# Side-chain replacements in a nanobody against a CarD-like protein

The target is the CarD-like/TRCF RNAP-interacting domain-containing protein from Coriobacteriaceae.

Target sequence: MFSIGEHIIHPGQGVCTVMGYEDAPSPMIILEAKHGHAKTRMMYPVAQQDRLHTCISREVAERLLDDYDEIEVDPFTERNSSLEETYFKKQLKYGAPQTIRVAKTMRQRIRDAEAQDKKPSSYYTRVLKEAHRRALEELAVALECTEDDIEERLAQIDPSFN

Starting nanobody, numbered sequentially along the chain: QLQLQESGPGLVKPSETLSLTCTVSGGSVIDDNYYWSWIRQPPGKGLEWIGHIYYGASTTYNPSLENRVTISVDTSKNQFSLKLSSVTAADTAVYYCARHPDLNADPLSFDYRGQGTLVTVSS

The predicted pose of the binder on its target:
Amino acid sequence: MFSIGEHIIHPGQGVCTVMGYEDAPSPMIILEAKHGHAKTRMMYPVAQQDRLHTCISREVAERLLDDYDEIEVDPFTERNSSLEETYFKKQLKYGAPQTIRVAKTMRQRIRDAEAQDKKPSSYYTRVLKEAHRRALEELAVALECTEDDIEERLAQIDPSFN
Amino acid sequence: QLQLQESGPGLVKPSETLSLTCTVSGGSVIDDNYYWSWIRQPPGKGLEWIGHIYYGASTTYNPSLENRVTISVDTSKNQFSLKLSSVTAADTAVYYCARHPDLNADPLSFDYRGQGTLVTVSS
Repeated sequence: MFSIGEHIIHPGQGVCTVMGYEDAPSPMIILEAKHGHAKTRMMYPVAQQDRLHTCISREVAERLLDDYDEIEVDPFTERNSSLEETYFKKQLKYGAPQTIRVAKTMRQRIRDAEAQDKKPSSYYTRVLKEAHRRALEELAVALECTEDDIEERLAQIDPSFN
Repeated sequence: QLQLQESGPGLVKPSETLSLTCTVSGGSVIDDNYYWSWIRQPPGKGLEWIGHIYYGASTTYNPSLENRVTISVDTSKNQFSLKLSSVTAADTAVYYCARHPDLNADPLSFDYRGQGTLVTVSS
């Protein structure tokens, strides 16, 4: 059972806030996701709440940022780029640290392609954008600061972040 | 190949519940990469998004309809369904089920859609 106001990880949306509970058509959790100024209201069955989990703790968030350089990129490759993209998108569904690892991996692959005078695969940018968004949202919640604050901190830690 | 097929009664009486089912083949209705949507087009008007269900659980509805709409999944039949209660003549439309690959996209930006089924609300 999640408390009203609690932040949880929704596999499709990333960070959501528990707004309340309603009994129609059955016991439902009311969730809200916020992307910029847009808000999305969702209903999620209480009976399936085991598929949701809370955001990482402040302590875990601090450790991830402190140890950022030690996060190893994911070496996974697949000849079919659509299958490769699917693999990385699935890693994003459970929040940090996977969101951070995927973002770091995508940045490295973009840099590697550019270093070889090749165009990076278009999915790298798509997955990076989503991984970055999910990571910023969760870290901001965990550290009780703004996403802009997290973005600034990450830019200092990883100069290629921009 | 993914295919979507709408089914259900084509005539519903005012004040009753409109009930439609979408049968999905060539994919899974609980695939967590996709959103499964209902869309409608009233005669002579544009498309209106009704709502979607994600991963057999999470629902999001058009605010103008949310008090009357329920979307659900039957995983054993690989189907998702629409119930729209307390219908009036204004609910007469062609109803489509659809698949969306991206949560942040336009709610009418689907990659697969059924052929549609006309539902008329009439005495």

Every structure and every effect on binding here is a computational prediction, not a measurement.

## Ala57Gly

Ala57, in the binder's CDR2 loop, rests against the target's Tyr44 and Pro45. Will the target be bound less tightly after Ala57Gly?

Yes, less tightly, the prediction says. The variant cannot be placed reliably, so the starting sequence remains the working design. Glycine probably gives up a useful methyl contact and loosens the loop.

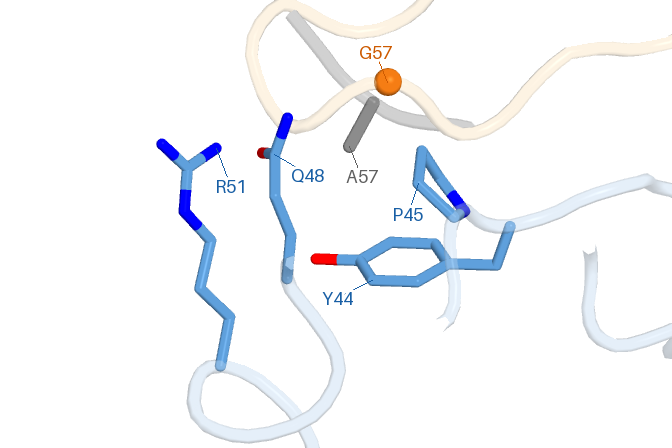
Ala57Gly overlaid on the earlier pose, with the old residue gray, the new one orange and target Tyr44, Pro45, Gln48 and Arg51 blue. Dashes in these pictures mark polar contacts in a single prediction; only those that persist from model to model count as bonds in the text.

## Asp32Thr and Thr59Ile

Asp32 in CDR1 forms a salt bridge with target Lys90 and meets Lys93 through packing and a backbone hydrogen bond. Thr59 in CDR2 bonds backbone to backbone with target Met43. Does a design with Asp32Thr and Thr59Ile at least match the working design?

No, it is predicted to fall short, and its placement is uncertain. Losing a negative charge beside two lysines is a plausible cause, but neither replacement is tested alone.

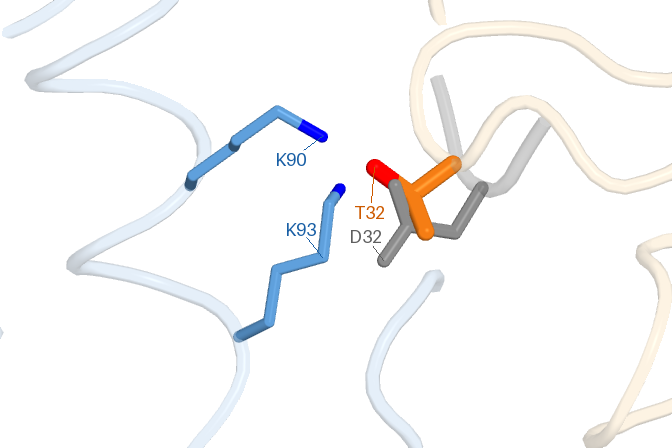
Asp32Thr overlaid on the earlier pose, beside target Lys90 and Lys93.

## Asn33Asp

Asn33 in CDR1 only grazes the target's Thr86, Lys90 and Lys93. Does Asn33Asp make a better or a worse binder?

A worse one, as modelled, with no dependable binding arrangement. An acid near two lysines looks attractive, so the contacts do not explain this result.

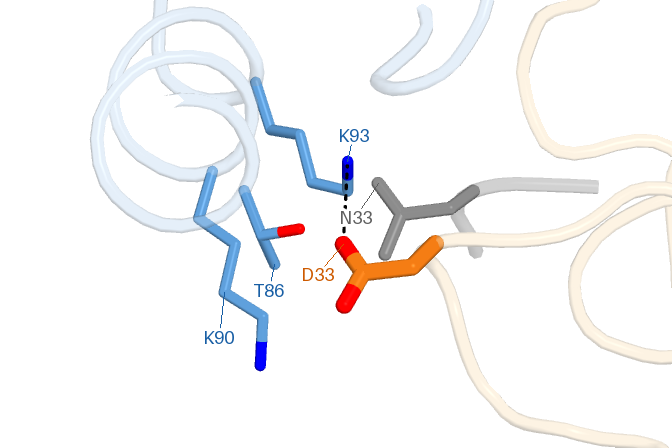
Asn33Asp with target Thr86, Lys90 and Lys93.

## Asp32Gln

The binder's Asp32 pairs with target Lys90 and leans on Lys93. Would Asp32Gln be a gain or a loss for binding?

A predicted loss, with the pose unresolved. Glutamine can form hydrogen bonds but, like threonine, has no charge, which suggests that the salt bridge matters in this working design.

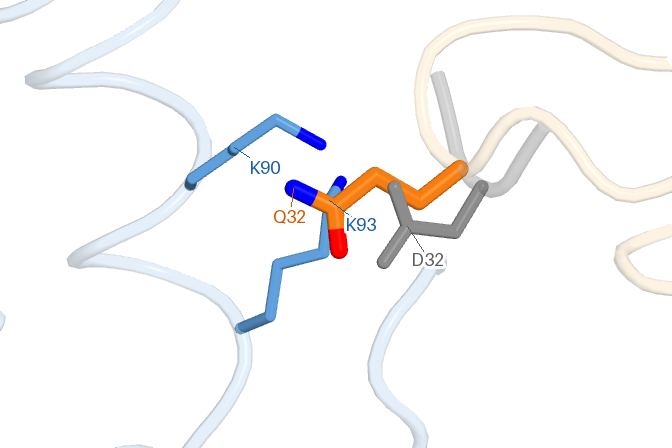
Asp32Gln overlaid on the earlier pose, near target Lys90 and Lys93.

## Tyr55Phe

Tyr55 in CDR2 lies against target Arg51 and hydrogen-bonds to it through the backbone. True or false: would Tyr55Phe cost some binding?

False; predicted binding is retained. Phenylalanine keeps both contacts, so the hydroxyl appears dispensable. With no clear gain, the working design stays as it is.

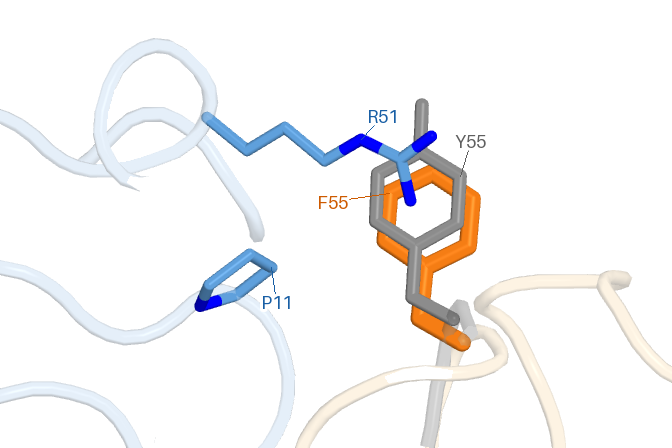
Tyr55Phe with target Pro11 and Arg51.

## Tyr54Trp

Tyr54 in CDR2 covers the target's His10, Pro11 and Gly12, and hydrogen-bonds to the Gly12 backbone. Does Tyr54Trp improve affinity?

No, predicted affinity drops, and no convincing complex emerges. Tryptophan is aromatic too, but it lacks the hydroxyl and may be too broad for this spot.

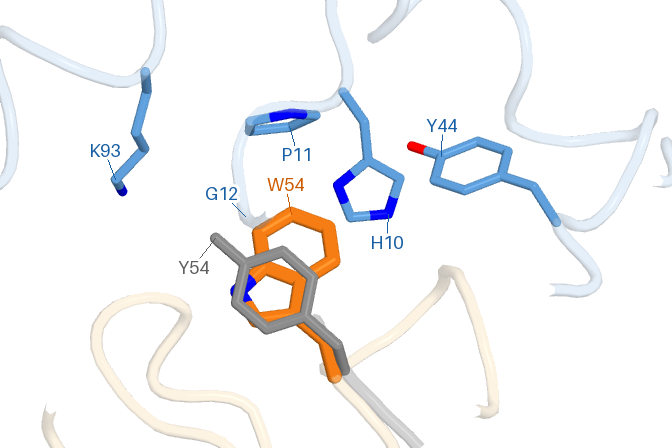
Tyr54Trp with target His10, Pro11, Gly12, Tyr44 and Lys93.

## Tyr54Lys

Tyr54Lys puts a flexible, positive chain in place of the binder ring that covers target His10 through Gly12. Will the target be held less tightly?

Yes, the computed binding is weaker, and the binder's position is unclear. Lysine probably cannot reproduce the flat packing surface, and target Lys93 may repel it.

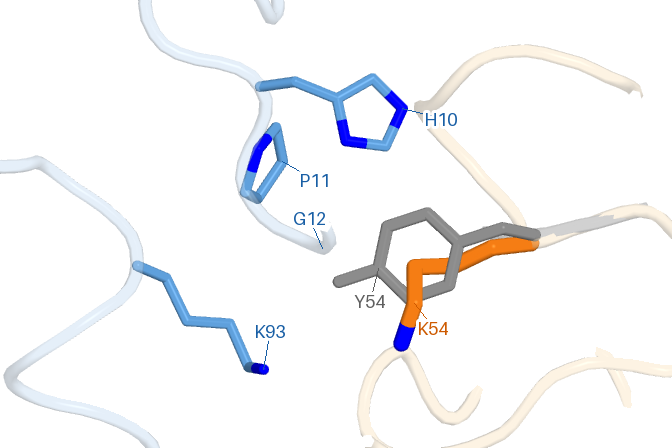
Tyr54Lys overlaid on the earlier pose, with target His10, Pro11, Gly12 and Lys93.

## Leu103Pro and Asn104Val

In CDR3, Leu103 brushes target Gly12 and Gln13, while Asn104 has faint contact with target Gln13, His35, Glu130 and Arg133. If the working design sets the bar, does Leu103Pro with Asn104Val clear it?

No, the pair falls short in the prediction and yields no trustworthy pose. Both new residues restrict the backbone and might reshape the loop, though their effects cannot be separated.

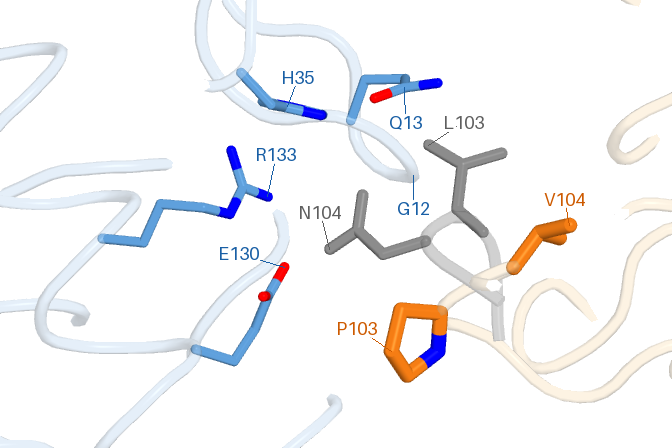
Leu103Pro and Asn104Val overlaid on the earlier pose, near target Gly12, Gln13, His35, Glu130 and Arg133.

## Thr59Leu

The binder's Thr59 holds target Met43, a strand residue, by a hydrogen bond between backbones. Is the binder better or worse with Thr59Leu?

Better, by prediction, and this becomes the working design. Leucine keeps the bond and also nestles against Met43. Its longer, nonpolar side chain probably suits methionine better than a small polar one does.

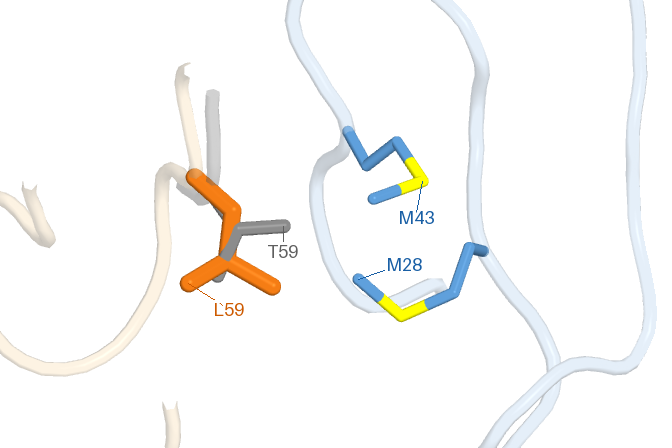
Thr59Leu with target Met28 and Met43.

## Thr60Glu

Next along CDR2, Thr60 makes only light contact with target Thr40, Arg41 and Met42. Would Thr60Glu bring a gain or a loss?

A large predicted loss, leaving no reliable pose. Target Arg41 might seem to welcome an acid, so the contacts offer no clear explanation. One possibility is the cost of partly burying a charge beside Met42.

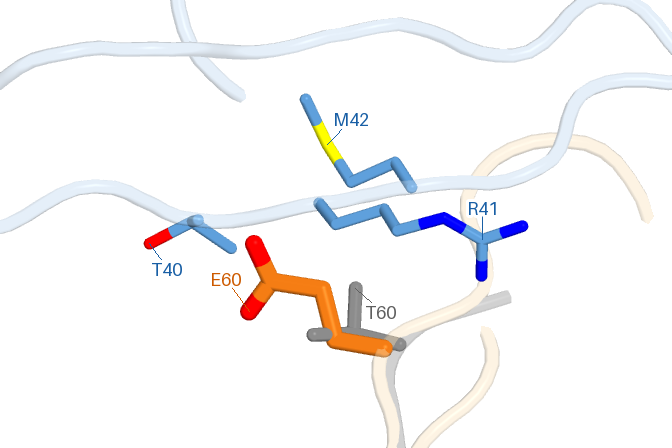
Thr60Glu overlaid on the earlier pose, beside target Thr40, Arg41 and Met42.

## Tyr55Gly

The binder's Tyr55 still has both its packing and its backbone bond with target Arg51. Is it true that removing the side chain, with Tyr55Gly, would cost binding?

It is false; the design gains predicted binding, and Gly55 is carried forward. The packing goes but the backbone bond survives. Since phenylalanine makes little difference and glycine helps, the ring seems unnecessary, and a freer backbone may let the loop settle better.

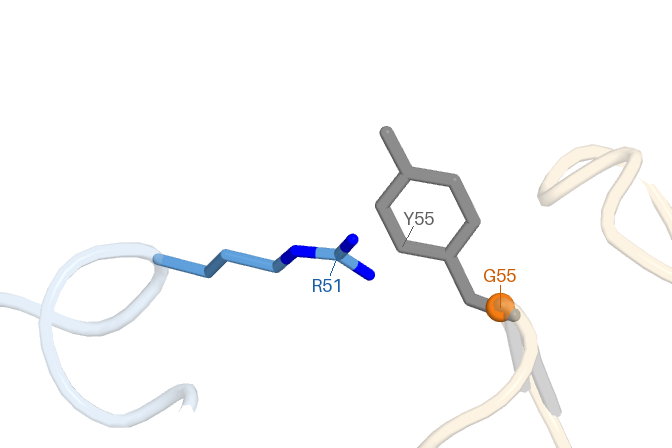
Tyr55Gly with target Arg51.

## Pro101Asp and Ala105His

In CDR3, Pro101 makes a backbone hydrogen bond to target Lys89, and Ala105 has no lasting contact with the target. Do Pro101Asp and Ala105His together improve affinity?

Yes, predicted affinity improves greatly, and both join the working design. Asp101 forms a salt bridge with target Lys89, despite the like charge of Glu85 nearby, and His105 hydrogen-bonds to target Glu130. Elsewhere, binder Tyr54 gains a hydrogen bond to target Lys93, and binder Leu103 gains contact with target Val127. CDR3 seems better anchored on the target's helices, but neither replacement can take the credit alone.

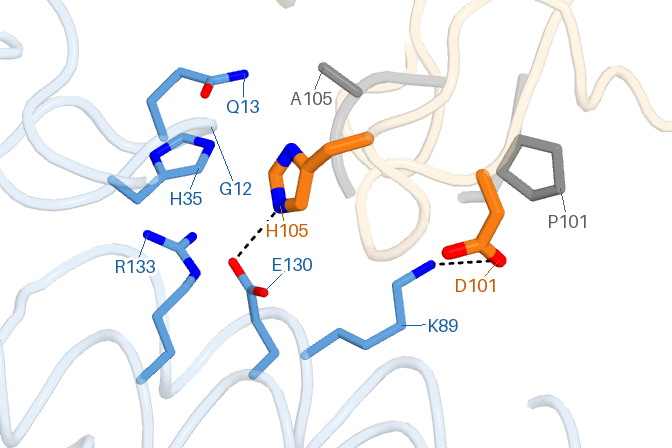
Pro101Asp and Ala105His with target Gly12, Gln13, His35, Lys89, Glu130 and Arg133.

## Asn33Asp and Tyr54Trp

Binder Asn33 now sits against target Lys89 and makes a backbone bond to it. Binder Tyr54 covers target His10 through Gly12 and bonds to Lys93. Will Asn33Asp with Tyr54Trp loosen the grip?

Yes, the modelled binding is less tight. Asp33 keeps the old contacts and adds salt bridges to target Lys90 and Lys93, and binder Asp32 also pairs with Lys90. Trp54 keeps its packing but loses the hydrogen bond. The extra salt bridges apparently do not offset the costs of this pair.

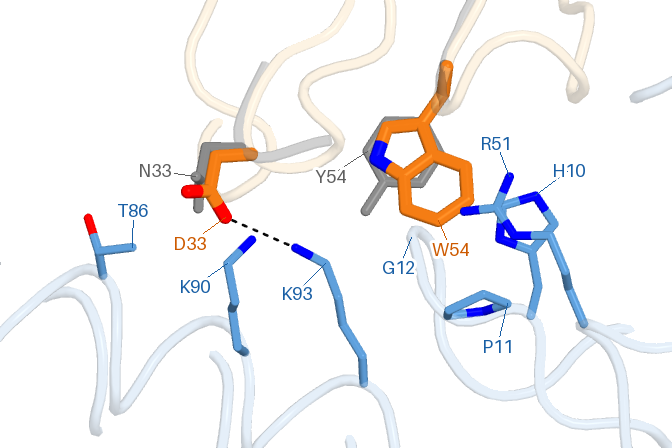
Asn33Asp and Tyr54Trp with target His10, Pro11, Gly12, Lys90 and Lys93.

## Thr60Tyr and Leu103Tyr

Binder Thr60 now rests on target Met42, and binder Leu103 fits among target Lys89, Arg126, Val127 and Glu130. Is a design with Thr60Tyr and Leu103Tyr at least as good as the working design?

No, it is computed to be worse. Tyr60 touches target Thr40 and Met42 and bonds to Gln13, while Tyr103 bonds to target Glu85 but loses Val127. Binder Tyr54 gains a bond to target Gly12, and binder His105 meets target His35. However, binder Gly55 loses its bond to target Arg51, and binder Ser58 its packing with target His10 and Tyr44. The added bulk of either ring may unseat CDR2.

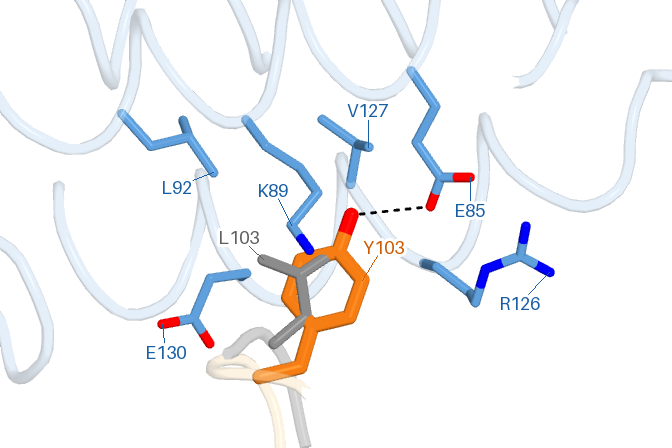
Leu103Tyr with target Glu85, Lys89, Leu92, Arg126, Val127 and Glu130.

## Ser58Asn

Ser58 in CDR2 tucks against target His10 and Tyr44 and hydrogen-bonds to His10. Does Ser58Asn give a better binder or a worse one?

A far worse one, according to the prediction. Asparagine keeps those contacts and even adds a bond to the backbone of target Met43. Yet binder Asp32 and Ala57 lose their packing with target Lys93 and Tyr44 respectively, and binder Gly55 loses its bond to target Arg51. The site probably has too little room, so a modestly larger residue displaces others.

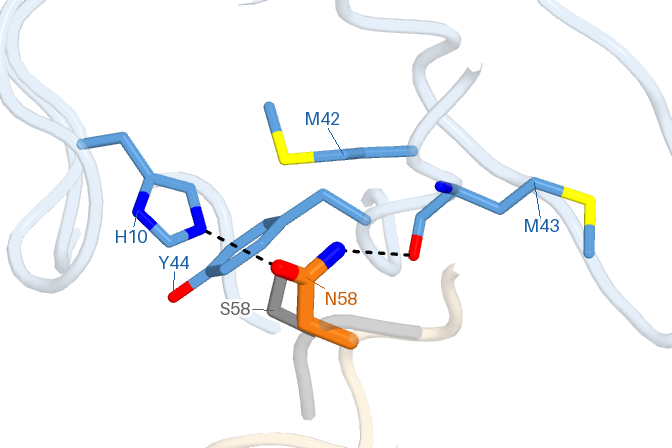
Ser58Asn with target His10, Met42, Met43 and Tyr44.

## Thr60Gln

The binder's Thr60 lies against target Met42. Would Thr60Gln count as a gain or a loss?

Neither, as computed, so threonine stays. Glutamine keeps that contact and also reaches target Thr40. Its resemblance to glutamate suggests that charge is the trouble with Thr60Glu, although the two are made in different working designs.

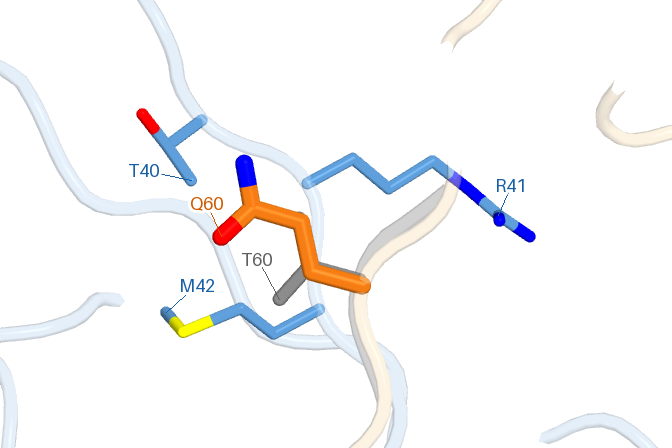
Thr60Gln with target Thr40, Arg41 and Met42.

## Tyr54Trp without Asn33Asp

Binder Tyr54 lies over target His10, Pro11 and Gly12 and bonds to Lys93. True or false: would Tyr54Trp alone cost the present working design some binding?

True, predicted binding weakens. Tryptophan covers the same residues but makes no bond to Lys93, pointing again to the value of tyrosine's hydroxyl and shape. This replacement could by itself account for the loss seen with Asn33Asp alongside it.

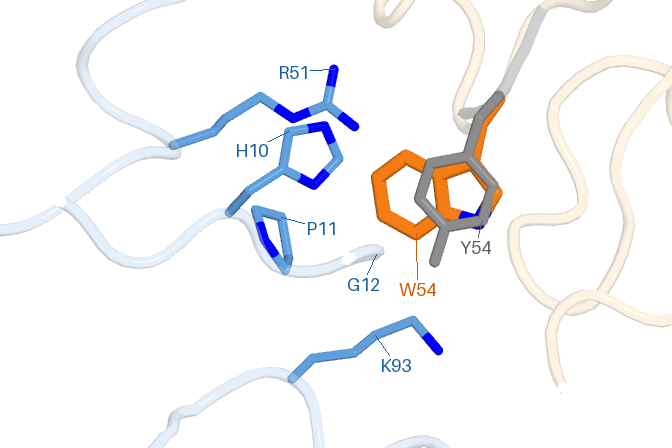
Tyr54Trp with target His10, Pro11, Gly12, Arg51 and Lys93.

## His105Arg

His105 in CDR3 hydrogen-bonds to target Glu130. Does His105Arg raise the affinity?

No, predicted affinity is steady, and histidine stays. Arginine forms a salt bridge with target Glu130 and a hydrogen bond to Gln13, but also approaches the positive Arg133. Attraction and repulsion may roughly cancel.

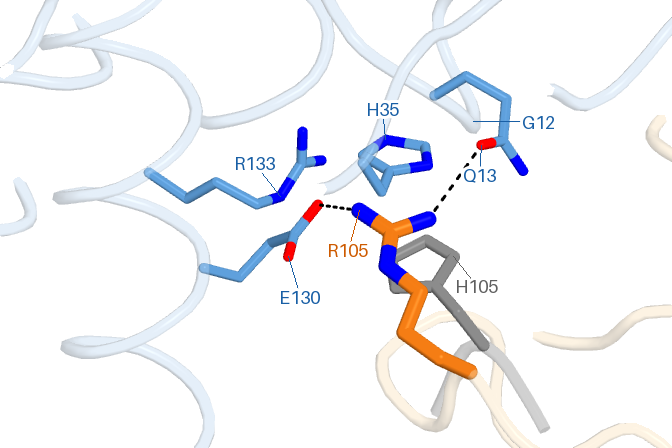
His105Arg with target Gly12, Gln13, His35, Glu130 and Arg133.

## What this target wants from a binder

The best design carries Tyr55Gly, Thr59Leu, Pro101Asp and Ala105His, and is predicted to bind far better than the start.

Final sequence: QLQLQESGPGLVKPSETLSLTCTVSGGSVIDDNYYWSWIRQPPGKGLEWIGHIYGGASLTYNPSLENRVTISVDTSKNQFSLKLSSVTAADTAVYYCARHDDLNHDPLSFDYRGQGTLVTVSS

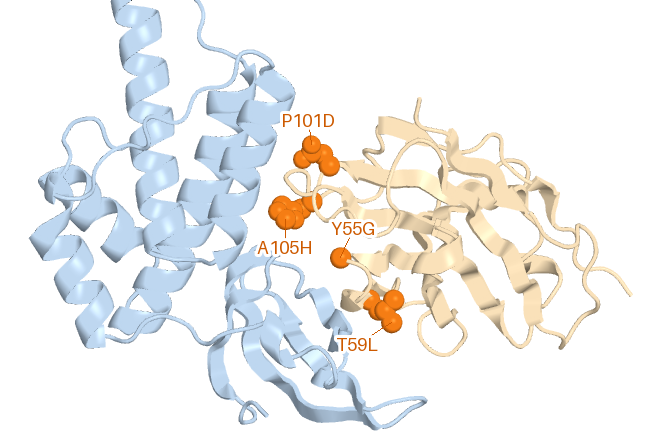
The final complex, with the target pale blue, the binder pale orange and the side chains that differ from the start as orange spheres.

The predictions favor a closely fitted CDR2 against the target's His10 to Gly12 and Met42 to Pro45 segments. On the binder, that means tyrosine at 54, small alanine and serine at 57 and 58, and nonpolar leucine at 59 beside target Met43. Glycine at 55 is enough for the backbone bond to target Arg51, and position 60 accepts neutral threonine or glutamine.

Against the target's helices, they favor Asp101 together with histidine or arginine at 105, facing target Lys89 and Glu130 respectively. In the best design, binder Leu103 supplies nonpolar packing, binder Asp102 pairs with target Lys89 and Lys93, and binder Tyr35 bonds to target Gly12 and Gln13, though Asp102 and Tyr35 are never varied. Aspartate is also favored at binder position 32, on evidence from the starting design only.

The predictions argue against tryptophan or lysine at binder position 54, glycine at 57, asparagine at 58, glutamate at 60 and aspartate at 33, as well as Leu103Pro with Asn104Val and Thr60Tyr with Leu103Tyr. Above all, they favor preserving the fit of CDR2 over adding a hydrogen bond or salt bridge at its expense.